# Shaping a minibinder for a Pseudovibrio DUF2147 protein

The starting design is a 63-residue minibinder that lays two helices across strands and loops of its target, a DUF2147 domain-containing protein from Pseudovibrio.

Target sequence: MIRFLNASIKRLSIALSLFLLSYLHSFAGDPTGVWLRASGTSKIKITKCGEAYCGHLAWVKDPRNDIHNPDKSKRNRPLRGIQTVIDMKPDGENSWSGSLYNALDGKTYKGKMKLLSANKLSLKGCVLGGLICKGENWTRTQ

Starting design: SDDDEEYLEMFFDLKGQALALFEKLAKKAEANGGKLNKKDEKLYKKAMKLFMELMRDFREYFQ

Predicted structure:
């Protein structure tokens, strides 16, 4: 009786451990959705683009144009709808690398994004091969 | 404006990081007879280029 109960407890414990391990691996999340920047001044819609992820400004608190864009022909386009998250390809678990366009200065940075939880996304833009970076966390709204 | 405030925060953050890198490289040179190794010399040149671009962009932003 006790020996069979111990075997059943060990099988349940193994099954629970496999379930927990599977749950942790299932935690490889999906970065698609609508994300609010830390500043609260814009929302980015992230969608799949081929094998990568891309993001476009879905909402801007203060509607304005892309006036700092290095391409003069693009400076009259509204910020809403522009691509800011560019070609984010997998580089690890819940982690992607690509480019980030910053409309404030019109520059494109080497970018990294990491899904920290189901509703929290880390964005980081870098220069000098990653030695100088600025990052923030975005919060899922959809 | 909110944009101007966000730009200024970014500018001073990046400037501070560049200055910290220069200080680190200066300390390395001081500990090594006043010279940087080849890798750090290349890094110094790239960081100086970044710093000069950052200063130029700052001046142009407020024109």
């Amino acid at each position: 009786m006790i020996r069979f109960l111990n075997a059943s407890i060990k099988r349940l414990s193994i099954a629970l451990s496999l379930f927990l391990l599977s749950y942790l691996h299932s935690f490889a999340g999906d970065p698609t959705g609508v994300w609010l920047r830390a500043s609260g001044t814009s929302k980015i819609k992230i969608t799949k683009c081929g094998e990568a992820y891309c993001g476009h400004l879905a909402w801007v608190k203060d509607p304005r144009n892309d006036i700092h864009n290095p391409d003069k022909s693009k400076r009259n386009r509204p910020l809403r709808g522009i691509q800011t998250v560019i070609d984010m390809k997998p580089d690890g678990e819940n982690s992607w690398s690509g480019s980030l366009y910053n409309a404030l200065d019109g520059k494109t940075y080497k970018g990294k994004m990491k899904l920290l939880s189901a509703n929290k996304l880390s964005l980081k833009g870098c220069v000098l091969g990653g030695l100088i970076c600025k990052g923030e966390n975005w919060t899922r709204t959809q | 404006s909110d944009d101007d405030e966000e730009y200024l925060e970014m500018f001073f953050d990046l400037k501070g990081q560049a200055l910290a890198l220069f200080e680190k490289l200066a300390k390395k040179a001081e500990a090594n007879g006043g010279k940087l190794n080849k890798k750090d010399e290349k890094l110094y040149k790239k960081a100086m280029k970044l710093f000069m671009e950052l200063m130029r962009d700052f001046r142009e932003y407020f024109q």

On the binder's first helix, Asp2, Asp3, Glu6 and Asp13 form salt bridges with target Lys61, Arg64, Arg37 and Lys134, respectively. Binder Met10 rests against target Asp105 and Lys134, while binder Gln17 meets target Ile132 and the backbone of Cys133. On the second helix, Leu43 touches target Leu131, Leu50 covers target Val127 and Leu128, Asp57 pairs with target Lys107, and Tyr61 leans on target His68.

All structures and effects on binding here are computed from models of the interface rather than measured. Each round mutates the running best, initially the starting design, and is compared with it.

## Aspartate 13 to glutamine and aspartate 57 to tryptophan

What do these mutations do to binding? They are predicted to impair it severely.

The aspartates, one on each helix, pair with target Lys134 and Lys107. Both replacements are neutral, and the variant cannot be placed reliably on the target. Lost charge pairing or tryptophan's bulk could be responsible.

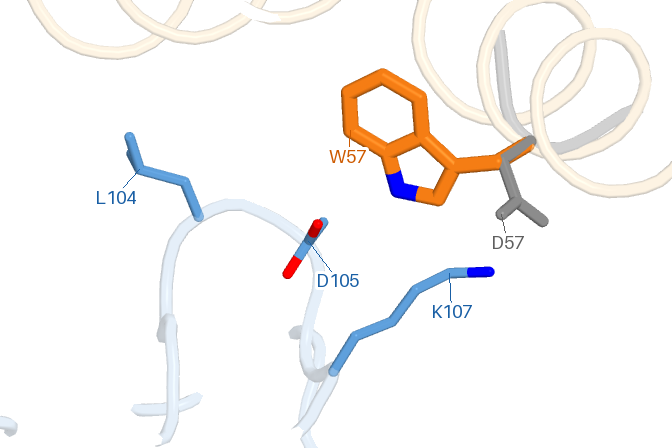
Aspartate 57 to tryptophan, overlaid on the earlier design's pose, with the old side chain gray, the new one orange, and target Leu104, Asp105 and Lys107 blue. Each close-up shows one of several predicted models, with close polar atoms joined by dashes; the discussion ignores those that don't recur across predictions.

## Aspartate 3 to asparagine and aspartate 57 to serine

What is the consequence for binding? Predicted binding is about the same, so the running best stays.

Binder Asn3 keeps the contact with target Leu104 but loses Arg64. Binder Ser57 gives up the bridge to target Lys107 and only grazes Asp105. Elsewhere, binder Glu6 gains a hydrogen bond to target Ser39, and binder Tyr7 meets target Leu104. Either the two salt bridges matter little or the new contacts compensate.

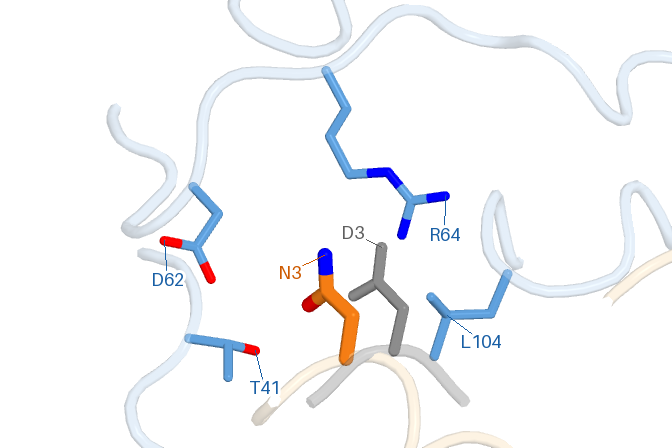
Aspartate 3 to asparagine, with target Thr41, Asp62, Arg64 and Leu104.

## Aspartate 13 to glutamate and glutamine 17 to methionine

How does this pair change binding? It sharply erodes modelled binding.

Binder Glu13 still bridges to target Lys134, and binder Met17 still lies against target Ile132. However, methionine lacks glutamine's amide, and the hydrogen bond to the backbone of target Cys133 disappears. That loss may contribute, though this round cannot separate the mutations.

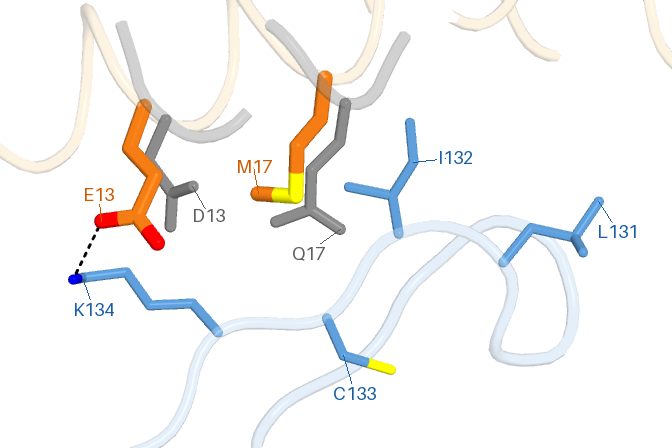
Glutamine 17 to methionine and aspartate 13 to glutamate, with target Leu131, Ile132, Cys133 and Lys134.

## Glutamine 17 to leucine

How does this variant compare with the running best? It is expected to underperform by a wide margin.

Glutamine both touches target Ile132 and hydrogen bonds to the Cys133 backbone. With leucine, no dependable binding arrangement emerges. A branched hydrocarbon cannot make that bond, which suggests that this target strand needs a polar partner.

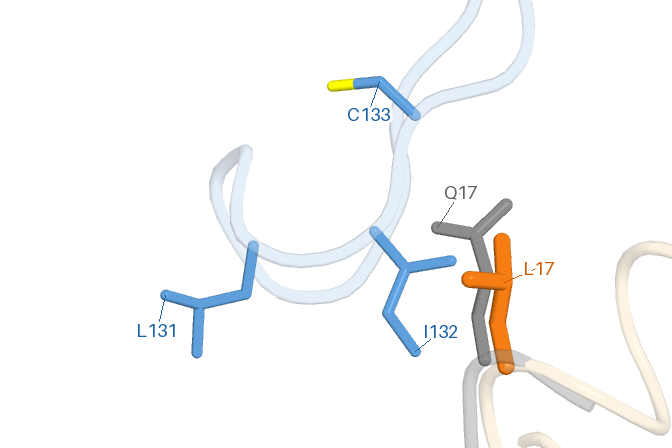
Glutamine 17 to leucine, with target Leu131, Ile132 and Cys133.

## Aspartate 3 to alanine and leucine 21 to tryptophan

Does this pair raise affinity, lower it or leave it alone? It lowers predicted affinity.

Binder Ala3 loses the salt bridge to target Arg64 and most contact with Arg64 and Leu104. Further along the helix, Leu21 only brushes target Leu128, whereas Trp21 settles against target Leu131 and Ile132. Lost packing at position 3 may outweigh that gain, or the large ring may itself fit poorly.

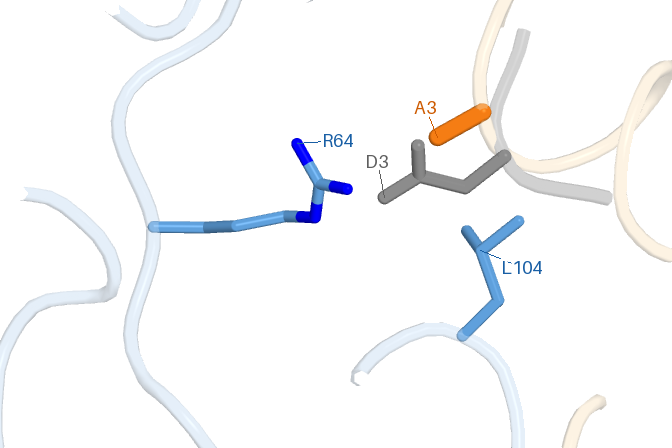
Aspartate 3 to alanine, with target Arg64 and Leu104.

## Glutamine 17 to methionine

Is the binder weaker or stronger with this mutation alone? It is predicted to be weaker.

Methionine preserves the contact with target Ile132 but drops the backbone hydrogen bond to Cys133, the likely cost. The decline is smaller than when aspartate 13 to glutamate accompanies it, so the longer acid appears to add a penalty in that pairing despite keeping its salt bridge.

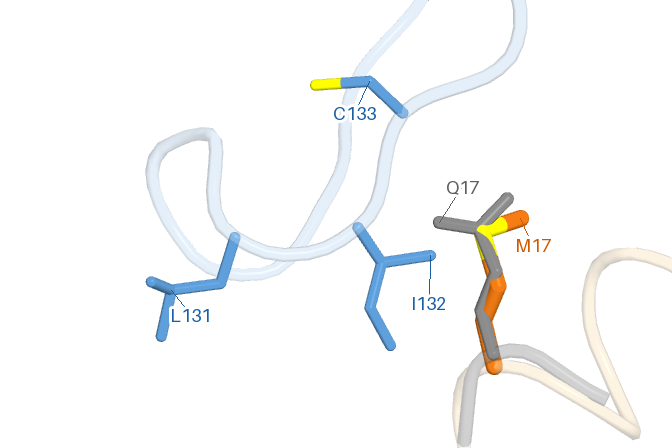
Glutamine 17 to methionine, with target Leu131, Ile132 and Cys133.

## Leucine 43 to phenylalanine

What does this mutation do to binding? It impairs computed binding.

On the second helix, leucine rests against target Leu131, while phenylalanine reaches both Leu131 and Leu128. An aromatic ring is a chemically reasonable partner for these leucines, and the contacts do not explain the decline.

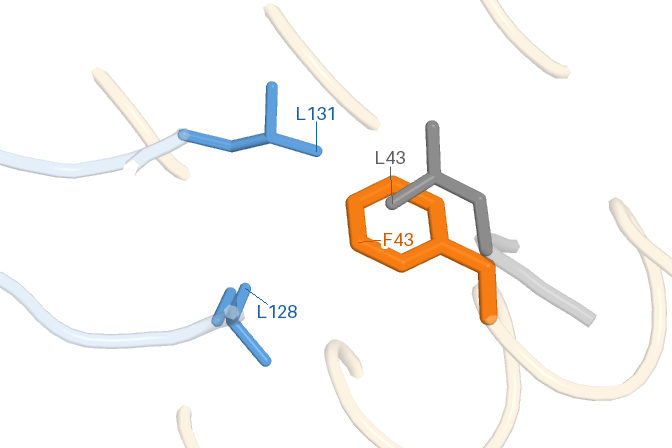
Leucine 43 to phenylalanine, with target Leu128 and Leu131.

## Aspartate 13 to glycine and glutamine 17 to arginine

What follows for binding? Predicted binding is greatly reduced.

The original residues hold target Lys134, Ile132 and Cys133, whereas the variant has no trustworthy placement. Glycine removes the acid and tends to loosen helices, and arginine brings positive charge near a target lysine. Either could disrupt this part of the interface.

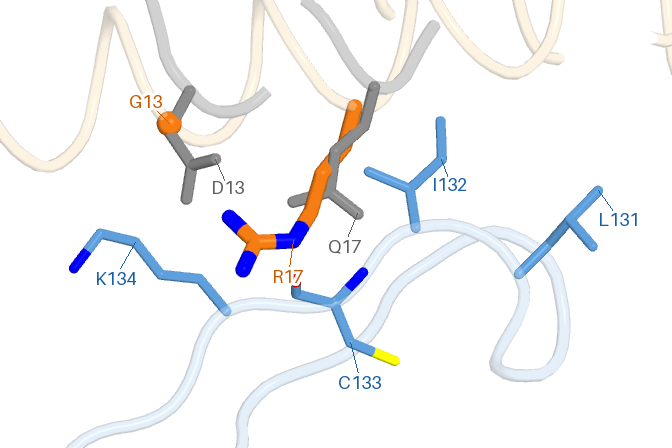
Glutamine 17 to arginine and aspartate 13 to glycine, with target Leu131, Ile132, Cys133 and Lys134.

## Glutamate 6 to tryptophan

How does this mutation alter binding? It erodes modelled binding severely.

Glutamate, early in the first helix, bridges to target Arg37 and touches Leu104, though it sits near the target's like-charged Glu136. Tryptophan lies against target Arg37, Asn102 and Leu104 and hydrogen bonds to Glu136. Binder Asp2 and Asp3 also pick up target Thr41, while binder Tyr61 leaves target His68. The new contacts apparently cannot repay the lost salt bridge and altered seating.

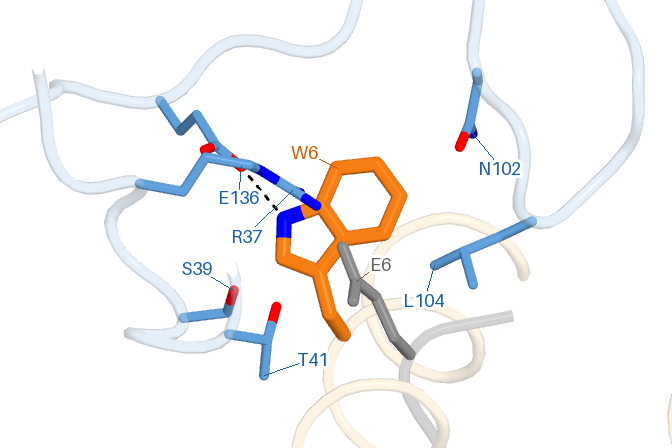
Glutamate 6 to tryptophan, with target Arg37, Thr41, Asn102, Leu104 and Glu136.

## Leucine 14 to glutamate and aspartate 57 to serine

How does this pair fare against the running best? It is expected to fall far short.

Binder Leu14 lightly touches target Tyr109 and Ile132, and binder Asp57 pairs with target Lys107. The variant finds no convincing fit. Since Ser57 is tolerated alongside Asn3, suspicion falls on Glu14, which would put a charge beside largely nonpolar side chains, but it is not tested alone.

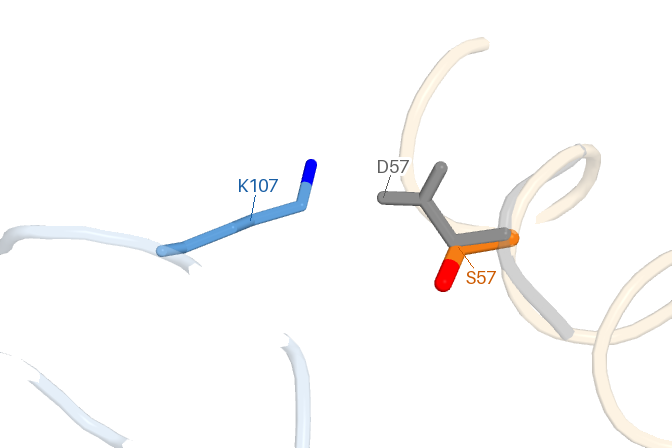
Aspartate 57 to serine, overlaid on the earlier design's pose, with target Lys107.

## Alanine 47 to asparagine and tyrosine 61 to arginine

Is this pair affinity-enhancing, affinity-reducing or neutral? The prediction is strongly affinity-reducing.

On the second helix, Ala47 just reaches target Leu128 and Tyr61 rests on target His68. The variant's position is too uncertain for new contacts to be read. Asparagine adds size and polarity beside a leucine, and arginine adds charge, but this round cannot tell which matters.

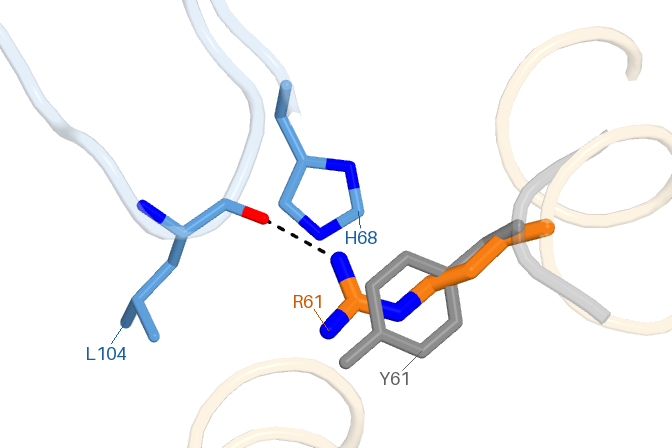
Tyrosine 61 to arginine, with target His68 and Leu104.

## Tyrosine 61 to arginine

Is the binder weaker or stronger with this mutation alone? It is predicted to be stronger, and the variant becomes the running best.

Like tyrosine, arginine lies against target His68, but it also hydrogen bonds to that histidine and to the backbone of target Leu104. Its reach and multiple hydrogen bond donors probably suit these loops. This also implicates binder Asn47 in the previous round's decline.

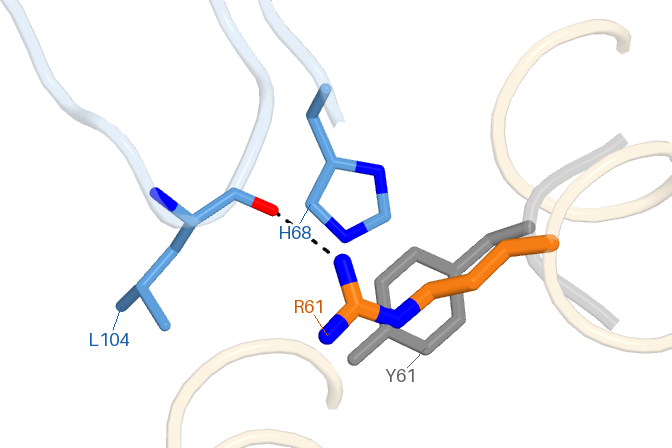
Tyrosine 61 to arginine, with target His68 and Leu104.

## Glutamine 17 to serine and arginine 61 to methionine

What do these mutations do to binding? They are predicted to impair it badly.

Binder Gln17 hydrogen bonds to target Cys133, and binder Arg61 to target His68 and Leu104. Without them, the model cannot seat the binder with confidence. Serine is probably too short to replace glutamine, and methionine lacks arginine's donors, so both helices may lose an anchor.

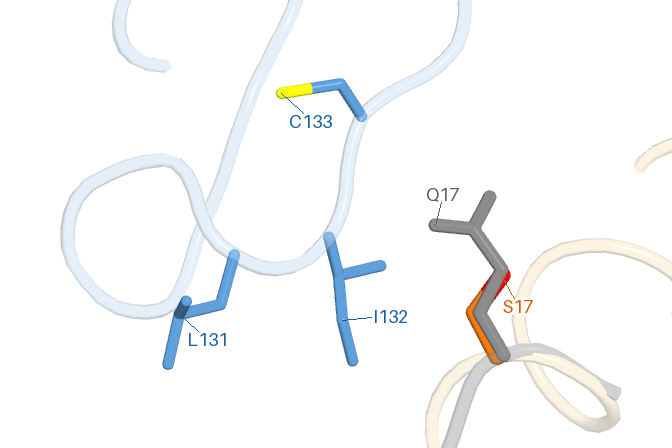
Glutamine 17 to serine, overlaid on the earlier design's pose, with target Leu131, Ile132 and Cys133.

## Lysine 46 to isoleucine

What is the consequence for binding? Computed binding is much reduced.

Lysine, on the second helix, only skims target Leu128, while isoleucine sits against it. Binder Arg56 also no longer lies close to the like-charged target Lys107. Both changes look favorable, so the contacts leave this result unexplained.

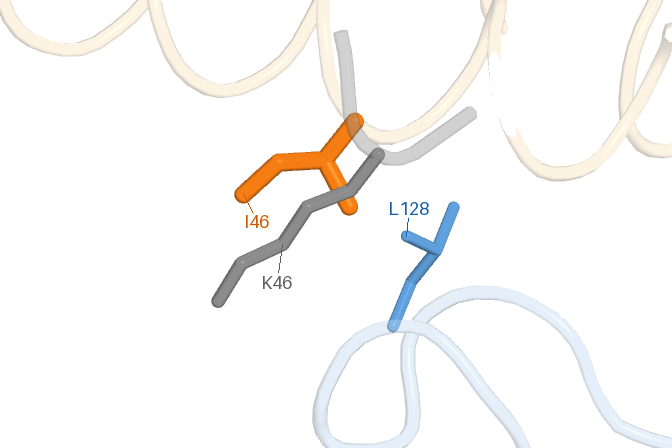
Lysine 46 to isoleucine, with target Leu128.

## Glutamate 9 to tyrosine

How does this mutation change binding? It erodes predicted binding.

Glutamate, on the first helix, makes glancing contact with target Lys134, whereas tyrosine finds no consistent partner. The acid may supply useful attraction even without a salt bridge. Binder Arg56 again parts from target Lys107, without rescuing the variant.

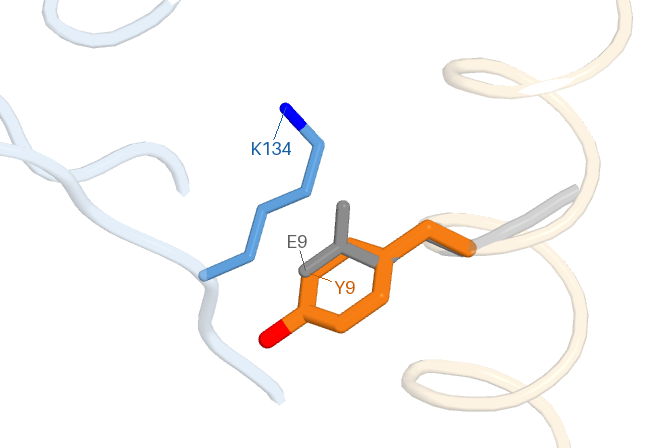
Glutamate 9 to tyrosine, with target Lys134.

## Leucine 14 to methionine and alanine 18 to tyrosine

How does this pair compare with the running best? It is expected to outperform it, and both mutations are carried forward with Arg61.

Binder Leu14 only brushes target Tyr109 and Ile132, and binder Ala18 scarcely reaches Ile132. Their replacements, one helical turn apart, both press against that isoleucine. Binder Lys46 and Ala47 now meet target Leu128, and binder Arg56 is no longer near target Lys107. Fuller coverage of the hydrophobic patch plausibly explains the gain, though neither mutation can be credited alone.

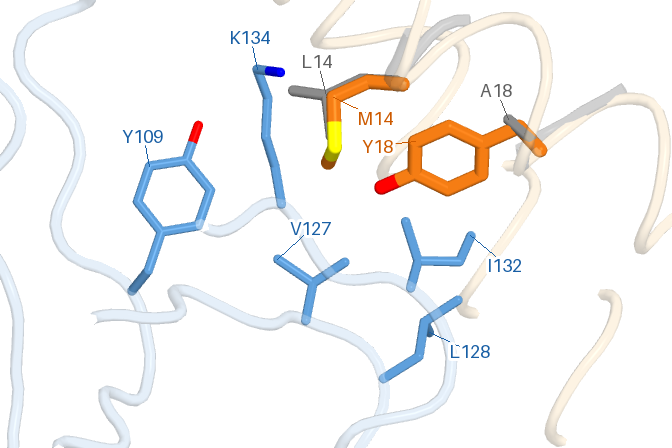
Leucine 14 to methionine and alanine 18 to tyrosine, with target Tyr109, Val127, Leu128, Ile132 and Lys134.

## Tyrosine 7 to phenylalanine

Does this mutation raise affinity, lower it or leave it alone? Predicted affinity is about unchanged, and the running best keeps tyrosine.

Tyrosine rests against target Asp105, while phenylalanine only grazes Asp105 and Leu104. Binder Glu53 gains a salt bridge to target Lys107, and binder Arg61 loses its packing against target His68. These changes may roughly cancel.

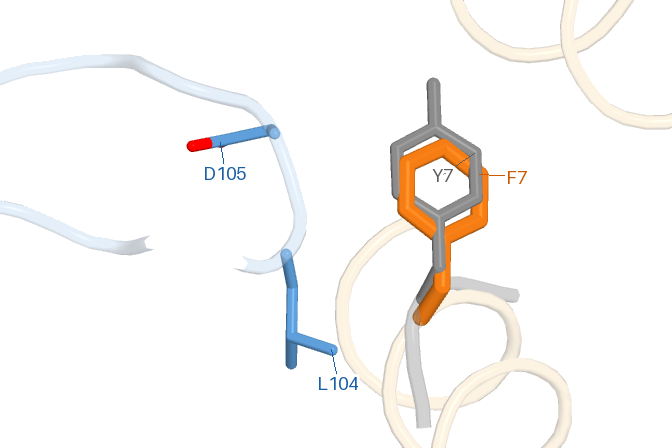
Tyrosine 7 to phenylalanine, with target Leu104 and Asp105.

## Tyrosine 18 to arginine

Does this mutation make the binder weaker or stronger? It is predicted to be far weaker, so tyrosine stays.

The ring lies against target Ile132, whereas arginine hardly reaches Ile132 or Val127. Binder Met14 gains contact with target Tyr109, but binder Lys46 loses its packing on target Leu128. A flexible, charged side chain seems a poor match for this nonpolar surface.

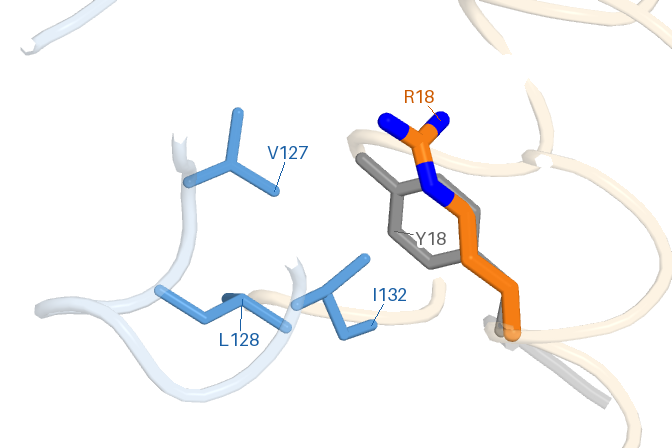
Tyrosine 18 to arginine, with target Val127, Leu128 and Ile132.

## The final design

The overall best carries leucine 14 to methionine, alanine 18 to tyrosine and tyrosine 61 to arginine. It is predicted to bind far better than the starting design, with a confidently modelled interface.

Final design: SDDDEEYLEMFFDMKGQYLALFEKLAKKAEANGGKLNKKDEKLYKKAMKLFMELMRDFRERFQ

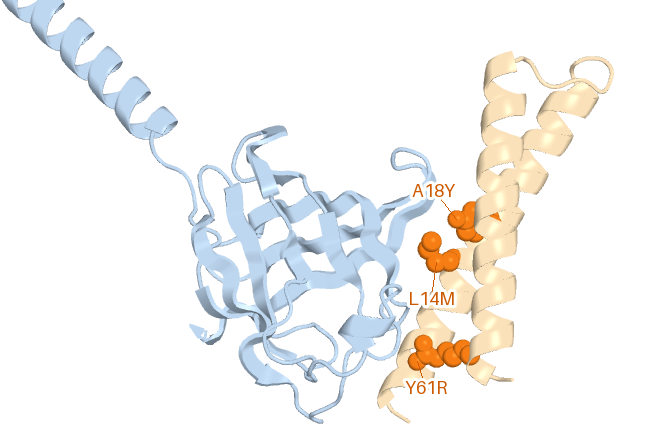
The whole final complex, with the target pale blue, the binder pale orange and the side chains that differ from the start as orange spheres.

## What this target wants from a binder

The predictions favor covering the target's hydrophobic patch of Val127, Leu128, Leu131 and Ile132. Binder Met14 and Tyr18 do this together from the first helix, while Leu43, Lys46, Ala47 and Leu50 do it from the second. They also favor side chains that hydrogen bond to the target's backbone: binder Gln17 to target Cys133, and binder Arg61 to target Leu104, with a further bond to His68.

Acids at binder positions 6 and 13 appear to suit target Arg37 and Lys134, with aspartate the safer choice at 13, and glutamate is preferred to tyrosine at 9. The salt bridges from binder positions 3 and 57 look more negotiable, as does the hydroxyl of binder Tyr7.

On the binder, the predictions argue against replacing Gln17, and against arginine at 18, asparagine at 47 and probably glutamate at 14. They also warn against adding contact for its own sake: tryptophan at 6, phenylalanine at 43 and isoleucine at 46 each touch more of the target, yet each lowers predicted binding.